# Antibody mutations at the interface with MliC

The target is MliC, the membrane-bound inhibitor of c-type lysozyme from Enterobacterales: MKKMLLAVLALGLTGCVNPYNYREDQKPEALFSTSRDASDVQQCILAAWQNTPLMSAILQQKTGMYYSVLASGDNVDVYSDNGRTLIKFYSLRGSLDITNGKEKRISGIKSCL

The starting binder was an antibody Fv with a heavy chain (HC) and a light chain (LC): VH: EVQLQQSGAELVKPGASVKLSCKASGYGIYVPWAYWVKQRPGQGPEWIGEIQYDYGVTKFNEKFKSKATLTVDKSSSTAYIQLSSLTSEDSAVYYCSSYILPVNSPHGREYWGQGTTLTVSS VL: DVVMTQTPKFLLVSAGDRVTITCKASQSVRNSVAWYQQKPGQSPKLLIYYASSRQTGVPDRFTGSGYGTDFTFTISAVQAEDLAVYFCQQSYSDPYTFGGGTKLEIK

Numbering is sequential along each chain. Antibody residues carry the prefix HC or LC, and residues without a prefix belong to the target. All structures and outcomes came from computation, with none measured in an experiment.

The site spanned several strands and loops of MliC. In the starting model, CDR-H1 and CDR-H2 lay along the strand containing Ala30, Leu31, Phe32 and Ser33, and CDR-H2 also reached helical Ile106 and Lys110. CDR-H3 met Met65 and the region from Tyr79 to Leu86, which turns at Asn82 and Gly83. The light chain touched that turn and the loop bearing Ser35 and Asp37.

Each trial was built on and compared with the baseline, meaning the best design up to that point.

## Trial 1: HC D54S

HC Asp54, in CDR-H2, rested against Ala30 and Phe32 and hydrogen-bonded to the backbone of Leu31. Replacing it with serine left predicted affinity essentially unchanged, and the starting design remained the baseline.

Serine kept the hydrogen bond and the Phe32 contact but no longer reached Ala30, while HC Trp33 gained a hydrogen bond to Ser33. A small neutral side chain could apparently do the job, suggesting that the negative charge was dispensable.

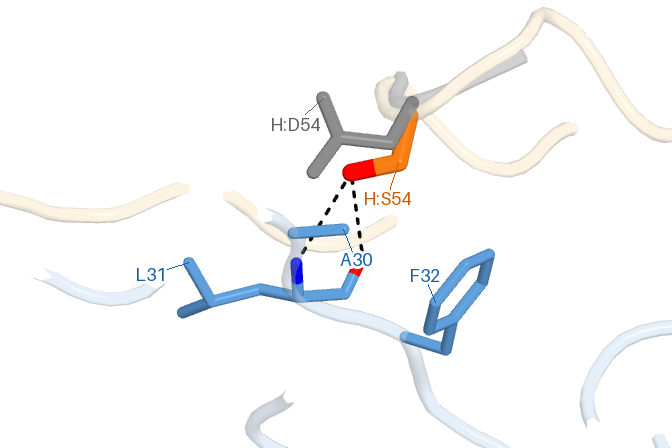
HC D54S beside Ala30, Leu31 and Phe32, with the old side chain in gray, the new one in orange and target residues in blue. In every panel, a dashed line is a polar contact in that particular model; a bond that most other predictions lack is treated as absent in the text.

## Trial 2: HC P32I

HC Pro32, in CDR-H1, lay against Leu31 and Phe32. With isoleucine in its place, predicted affinity rose, and the mutation entered the baseline.

Isoleucine retained both contacts and extended to Ser33. Nearby, HC Trp33 formed a hydrogen bond to Ser33, although HC Tyr55 lost touch with Lys110. A branched hydrocarbon side chain probably covered this largely nonpolar stretch better than the compact proline ring had.

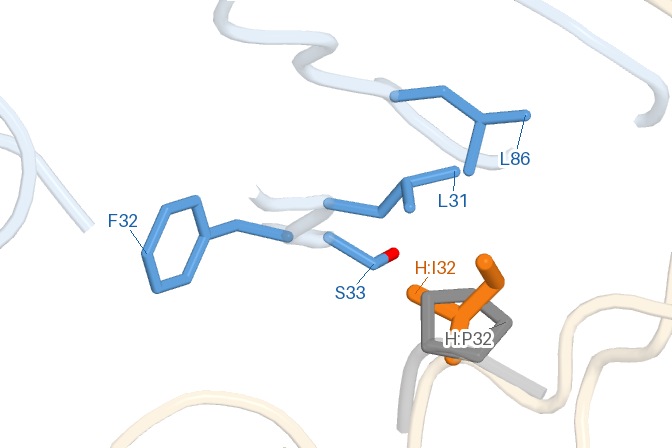
HC P32I with target residues Leu31, Phe32, Ser33 and Leu86.

## Trial 3: HC V31F/Q52N/D54S

HC Val31, in CDR-H1, had no stable contact with the target. In CDR-H2, HC Gln52 touched Phe32 and hydrogen-bonded to the Ser33 backbone, while HC Asp54 touched Ala30 and bonded to the Leu31 backbone. The triple mutant underperformed in silico and was discarded.

HC Phe31 found no partner either, and HC Asn52 and HC Ser54 reproduced their predecessors' contacts. HC Ile32 lost Ser33, while HC Tyr55 regained Lys110. These small shifts did not clearly explain the decline. Since HC D54S alone had been neutral on the earlier baseline, suspicion fell on the other mutations or on the combination.

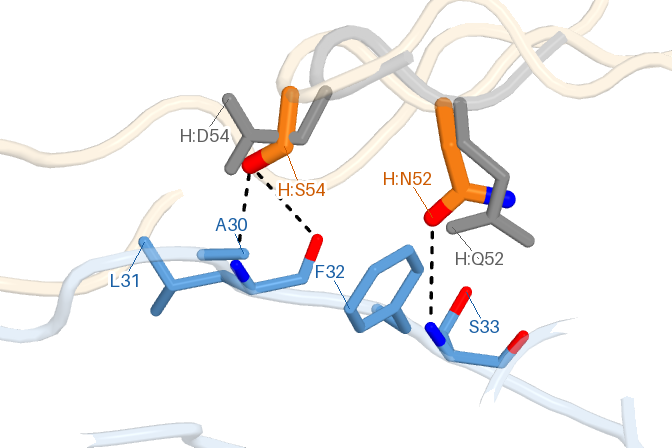
HC Q52N/D54S with Ala30, Leu31, Phe32 and Ser33 of the target.

## Trial 4: HC Y55R

The ring of HC Tyr55, in CDR-H2, sat against Phe32 and Ile106, linking the strand to the helix. Arginine here had a strongly negative predicted effect, so tyrosine stayed.

The variant could not be placed reliably on the target, leaving no new contacts to interpret. A flat aromatic ring plausibly suited these hydrophobic neighbors much better than a flexible, charged side chain, which might also have been repelled by nearby Lys110.

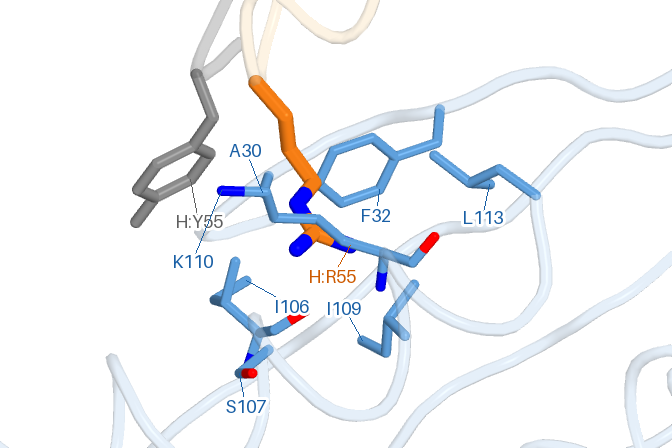
HC Y55R laid onto the earlier design's pose, near Phe32, Ile106, Lys110 and Leu113.

## Trial 5: HC E110H and LC S32K/Y96H

HC Glu110, in CDR-H3, formed a salt bridge with Arg84. LC Ser32, in CDR-L1, made no lasting contact, and LC Tyr96, in CDR-L3, leaned on Ser35. Together the substitutions increased predicted affinity, and all three were carried forward.

HC His110 lay against Arg84 and hydrogen-bonded to the Asn82 backbone. LC Lys32 formed a salt bridge with Asp37 and a hydrogen bond to the Ser35 backbone, whereas LC His96 only grazed Ser35. Elsewhere, HC Tyr55 recovered Lys110 and HC Trp33 lost its bond to Ser33.

A long, positive side chain is a natural partner for an acidic loop, and histidine can both stack against arginine and form hydrogen bonds. Either might have helped, but no variant separated their contributions.

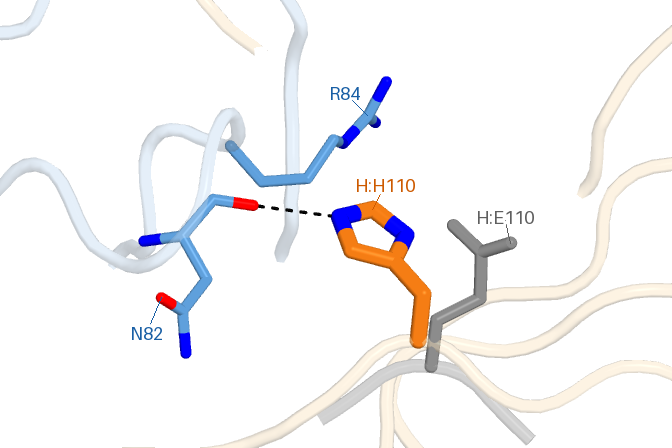
HC E110H next to target residues Asn82 and Arg84.

## Trial 6: HC G108N

HC Gly108, in CDR-H3, used its backbone to hydrogen-bond with Asp81 and Asn82. Predicted affinity fell when it became asparagine, and the baseline kept glycine.

HC Asn108 had no persistent target contact. HC Arg109 picked up a salt bridge with Asp81 and a contact with Asn82, while HC Tyr99 gave up its packing against those residues and touched Ser33. HC Asp54 also lost Phe32. Glycine permits close approaches and backbone angles that are difficult for other residues, so adding a side chain probably reshaped the loop.

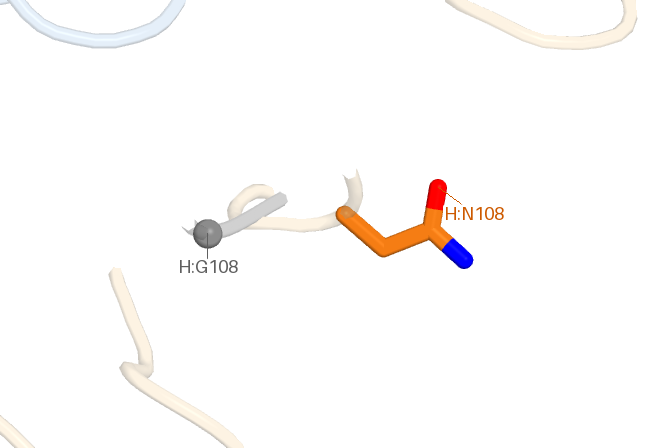
HC G108N, with the old binder laid onto the new pose and no target residue near enough to draw.

## Trial 7: HC W33F/D54E and LC Y49L

HC Trp33, in CDR-H1, contacted Ser33 and Arg84. HC Asp54 touched Ala30 and Phe32 and bonded to the Leu31 backbone. The framework residue LC Tyr49 covered Asn82 and Gly83 and hydrogen-bonded to Asn82. The predicted effect of changing all three was negative, and none was retained.

HC Phe33 and HC Glu54 preserved the old contacts, with the glutamate also resting on Leu31. LC Leu49 still covered the turn but could not form the hydrogen bond. HC Glu50 gained a salt bridge with Arg84, HC His110 added contact with Asn82, and HC Tyr99 lost Arg84. Poorer fit at the turn or crowding by the longer glutamate were possible causes, but neither was isolated.

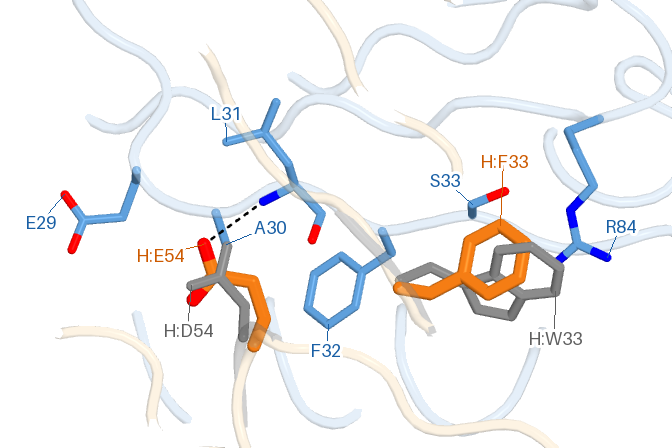
HC W33F/D54E with the target stretch from Glu29 to Ser33, and Arg84.

## Trial 8: HC W33L

HC Trp33, whose large ring lay against Ser33 and Arg84, was next replaced by leucine alone. This variant outperformed the baseline in silico and took its place.

Leucine kept both contacts. HC Ile32 now reached Leu86, and HC Glu50 formed a salt bridge with Arg84. Some CDR-H3 packing was lost, namely that of HC Tyr99 with Asn82 and Arg84 and of HC His107 with Asp81. The smaller side chain may have let its neighbors settle closer to the target. The Glu50 bridge was not a sufficient explanation, however, because it had also appeared in trial 7.

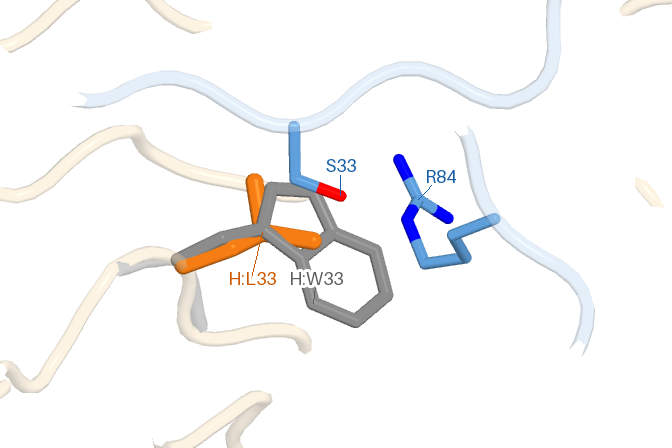
HC W33L with Ser33 and Arg84 of the target.

## Trial 9: HC H107Y

HC His107, in CDR-H3, touched Met65 and hydrogen-bonded to Asp81. Tyrosine made no appreciable difference to predicted affinity and was not adopted.

The new ring lay against both residues without the hydrogen bond. HC Tyr99 gained contact with Ser33 and LC His96 bonded to Ser35, while LC Tyr49 lost its bond to Asn82. These exchanges seemed to balance, with either ring able to cover Met65.

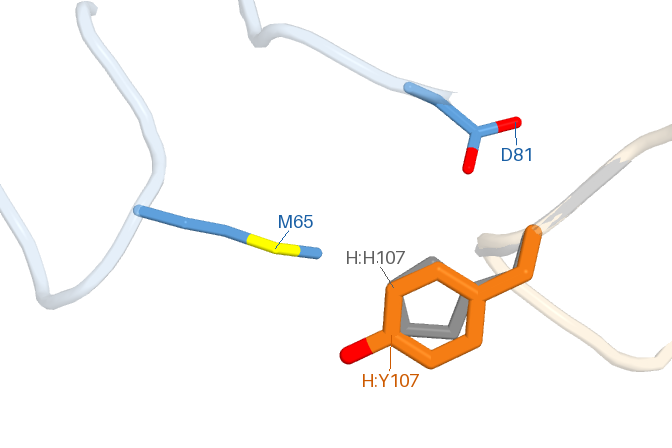
HC H107Y beside target residues Met65 and Asp81.

## Trial 10: LC S91Q

LC Ser91, in CDR-L3, hydrogen-bonded to Ser35 through its backbone. With glutamine, predicted affinity held level, and the baseline was unchanged.

LC Gln91 merely brushed Ser35 and Gly83. The original bond probably contributed little, and the longer side chain found no firm partner.

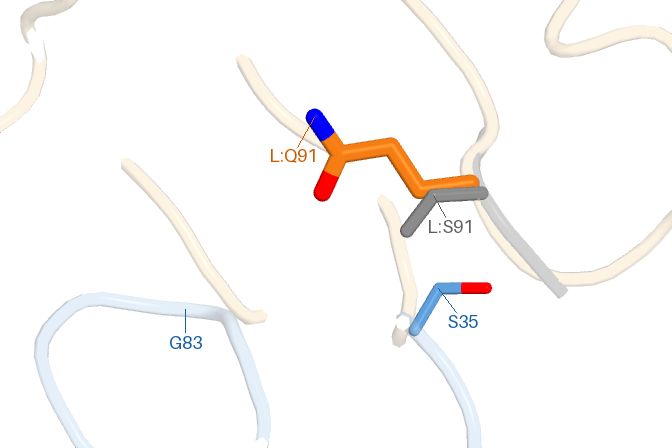
LC S91Q near Ser35 and Gly83 of the target.

## Trial 11: LC Y49F

LC Tyr49 lay over Asn82 and Gly83 and hydrogen-bonded to Asn82. Phenylalanine, which lacks only the hydroxyl, had a neutral predicted effect, so tyrosine remained.

The ring still covered the turn, and LC His96 gained a hydrogen bond to Ser35. The hydroxyl thus appeared expendable, making its loss an unlikely sole cause of the decline in trial 7. Whether the ring itself mattered stayed open, since leucine had been tried only alongside other mutations.

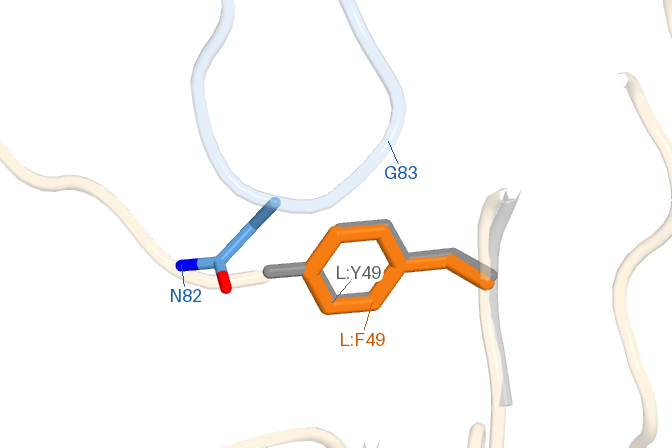
LC Y49F at the target's Asn82 and Gly83.

## Trial 12: HC I32E/E50G/P106S

HC Ile32 contacted Leu31, Phe32, Ser33 and Leu86. HC Glu50, in CDR-H2, paired with Arg84. HC Pro106, in CDR-H3, rested on Met65 and Tyr79, with a backbone hydrogen bond to the latter. Predicted affinity decreased sharply for the triple mutant, which was dropped.

No dependable model of the complex emerged. The mutations put a charge against a hydrophobic patch, removed a salt-bridging side chain and took away a loop-stiffening proline. Burying glutamate would be expected to be costly, but the loss could not be assigned to any one change.

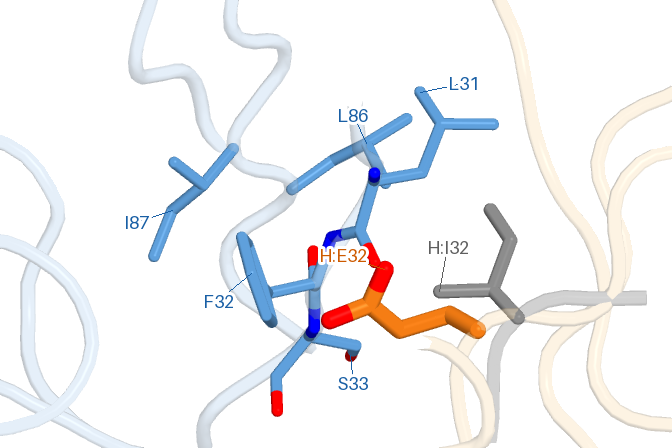
HC I32E laid onto the earlier design's pose, near Leu31, Phe32, Ser33, Leu86 and Ile87.

## Trial 13: LC R30F

LC Arg30, in CDR-L1, made a salt bridge with Asp37. Exchanging it for phenylalanine scarcely moved predicted affinity, and arginine was kept.

LC Phe30 did not engage the target consistently. The lost bridge may have been redundant, because LC Lys32 also paired with Asp37.

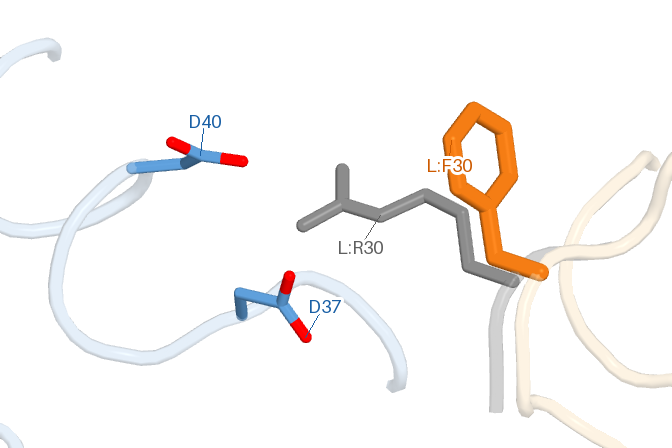
LC R30F with target residues Asp37 and Asp40.

## Trial 14: HC E50D

HC Glu50 formed a salt bridge with Arg84. The shorter aspartate performed about equally in silico and did not displace the baseline.

HC Asp50 made no regular target contact, presumably for lack of reach, and LC Tyr49 lost its bond to Asn82. Direct pairing with Arg84 therefore seemed unnecessary, although the retained negative charge might still have helped at a distance.

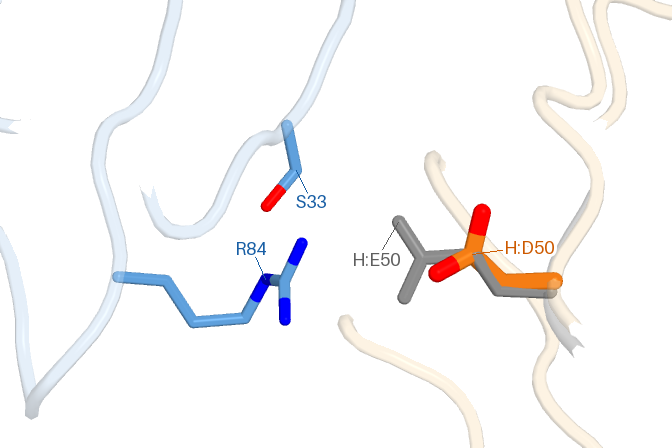
HC E50D near the target's Ser33 and Arg84.

## Trial 15: HC Y99P

HC Tyr99, in CDR-H3, hydrogen-bonded to both the side chain and the backbone of Asp81 and lay against Asp81 and Leu86. Predicted affinity was about the same with proline, which was not carried forward.

HC Pro99 made only glancing contact with Ser33. HC His110 added contact with Asn82, while HC Leu33 lost Arg84 and LC Tyr49 lost its bond to Asn82. The contacts did not explain why so much could be given up at so little predicted cost.

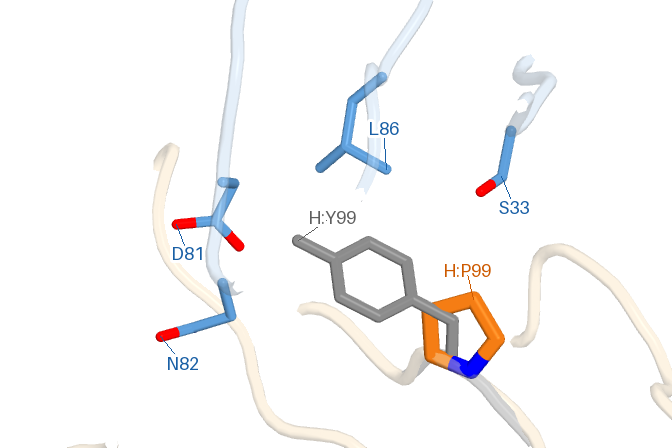
HC Y99P with Ser33, Asp81, Asn82 and Leu86 of the target.

## The final design

The best design overall came from trial 8 and carried HC P32I/W33L/E110H and LC S32K/Y96H. Its predicted affinity was far above that of the starting antibody, and its interface was modelled with confidence.

Final sequence: VH: EVQLQQSGAELVKPGASVKLSCKASGYGIYVILAYWVKQRPGQGPEWIGEIQYDYGVTKFNEKFKSKATLTVDKSSSTAYIQLSSLTSEDSAVYYCSSYILPVNSPHGRHYWGQGTTLTVSS VL: DVVMTQTPKFLLVSAGDRVTITCKASQSVRNKVAWYQQKPGQSPKLLIYYASSRQTGVPDRFTGSGYGTDFTFTISAVQAEDLAVYFCQQSYSDPHTFGGGTKLEIK

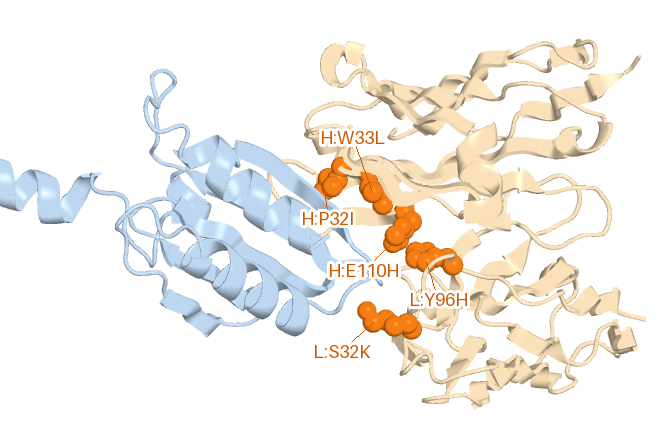
The whole final complex, with the target in pale blue, the binder in pale orange and side chains that differ from the start as orange spheres.

## What MliC wants from a binder

The predictions favored hydrophobic coverage of the surface around Leu31, Phe32, Leu86 and Ile106. That meant isoleucine over proline at HC 32, leucine over tryptophan at HC 33, and the aromatic tyrosine at HC 55. At the Asp81 and Asn82 turn, they favored glycine at HC 108, whose backbone supplied the hydrogen bonds. Histidine at HC 110, lysine facing Asp37 at LC 32 and histidine at LC 96 were favored as a group.

Several polar contacts looked individually dispensable, including the salt bridges of HC Glu50 and LC Arg30 and the hydrogen bonds of HC Tyr99, HC His107, LC Tyr49 and LC Ser91. HC 54 accepted either aspartate or serine against the Leu31 backbone.

The predictions argued against adding a side chain at HC 108 and, most strongly, against placing charge on the hydrophobic surface. Arginine at HC 55 showed this on its own, while glutamate at HC 32 suggested it only as part of a combination.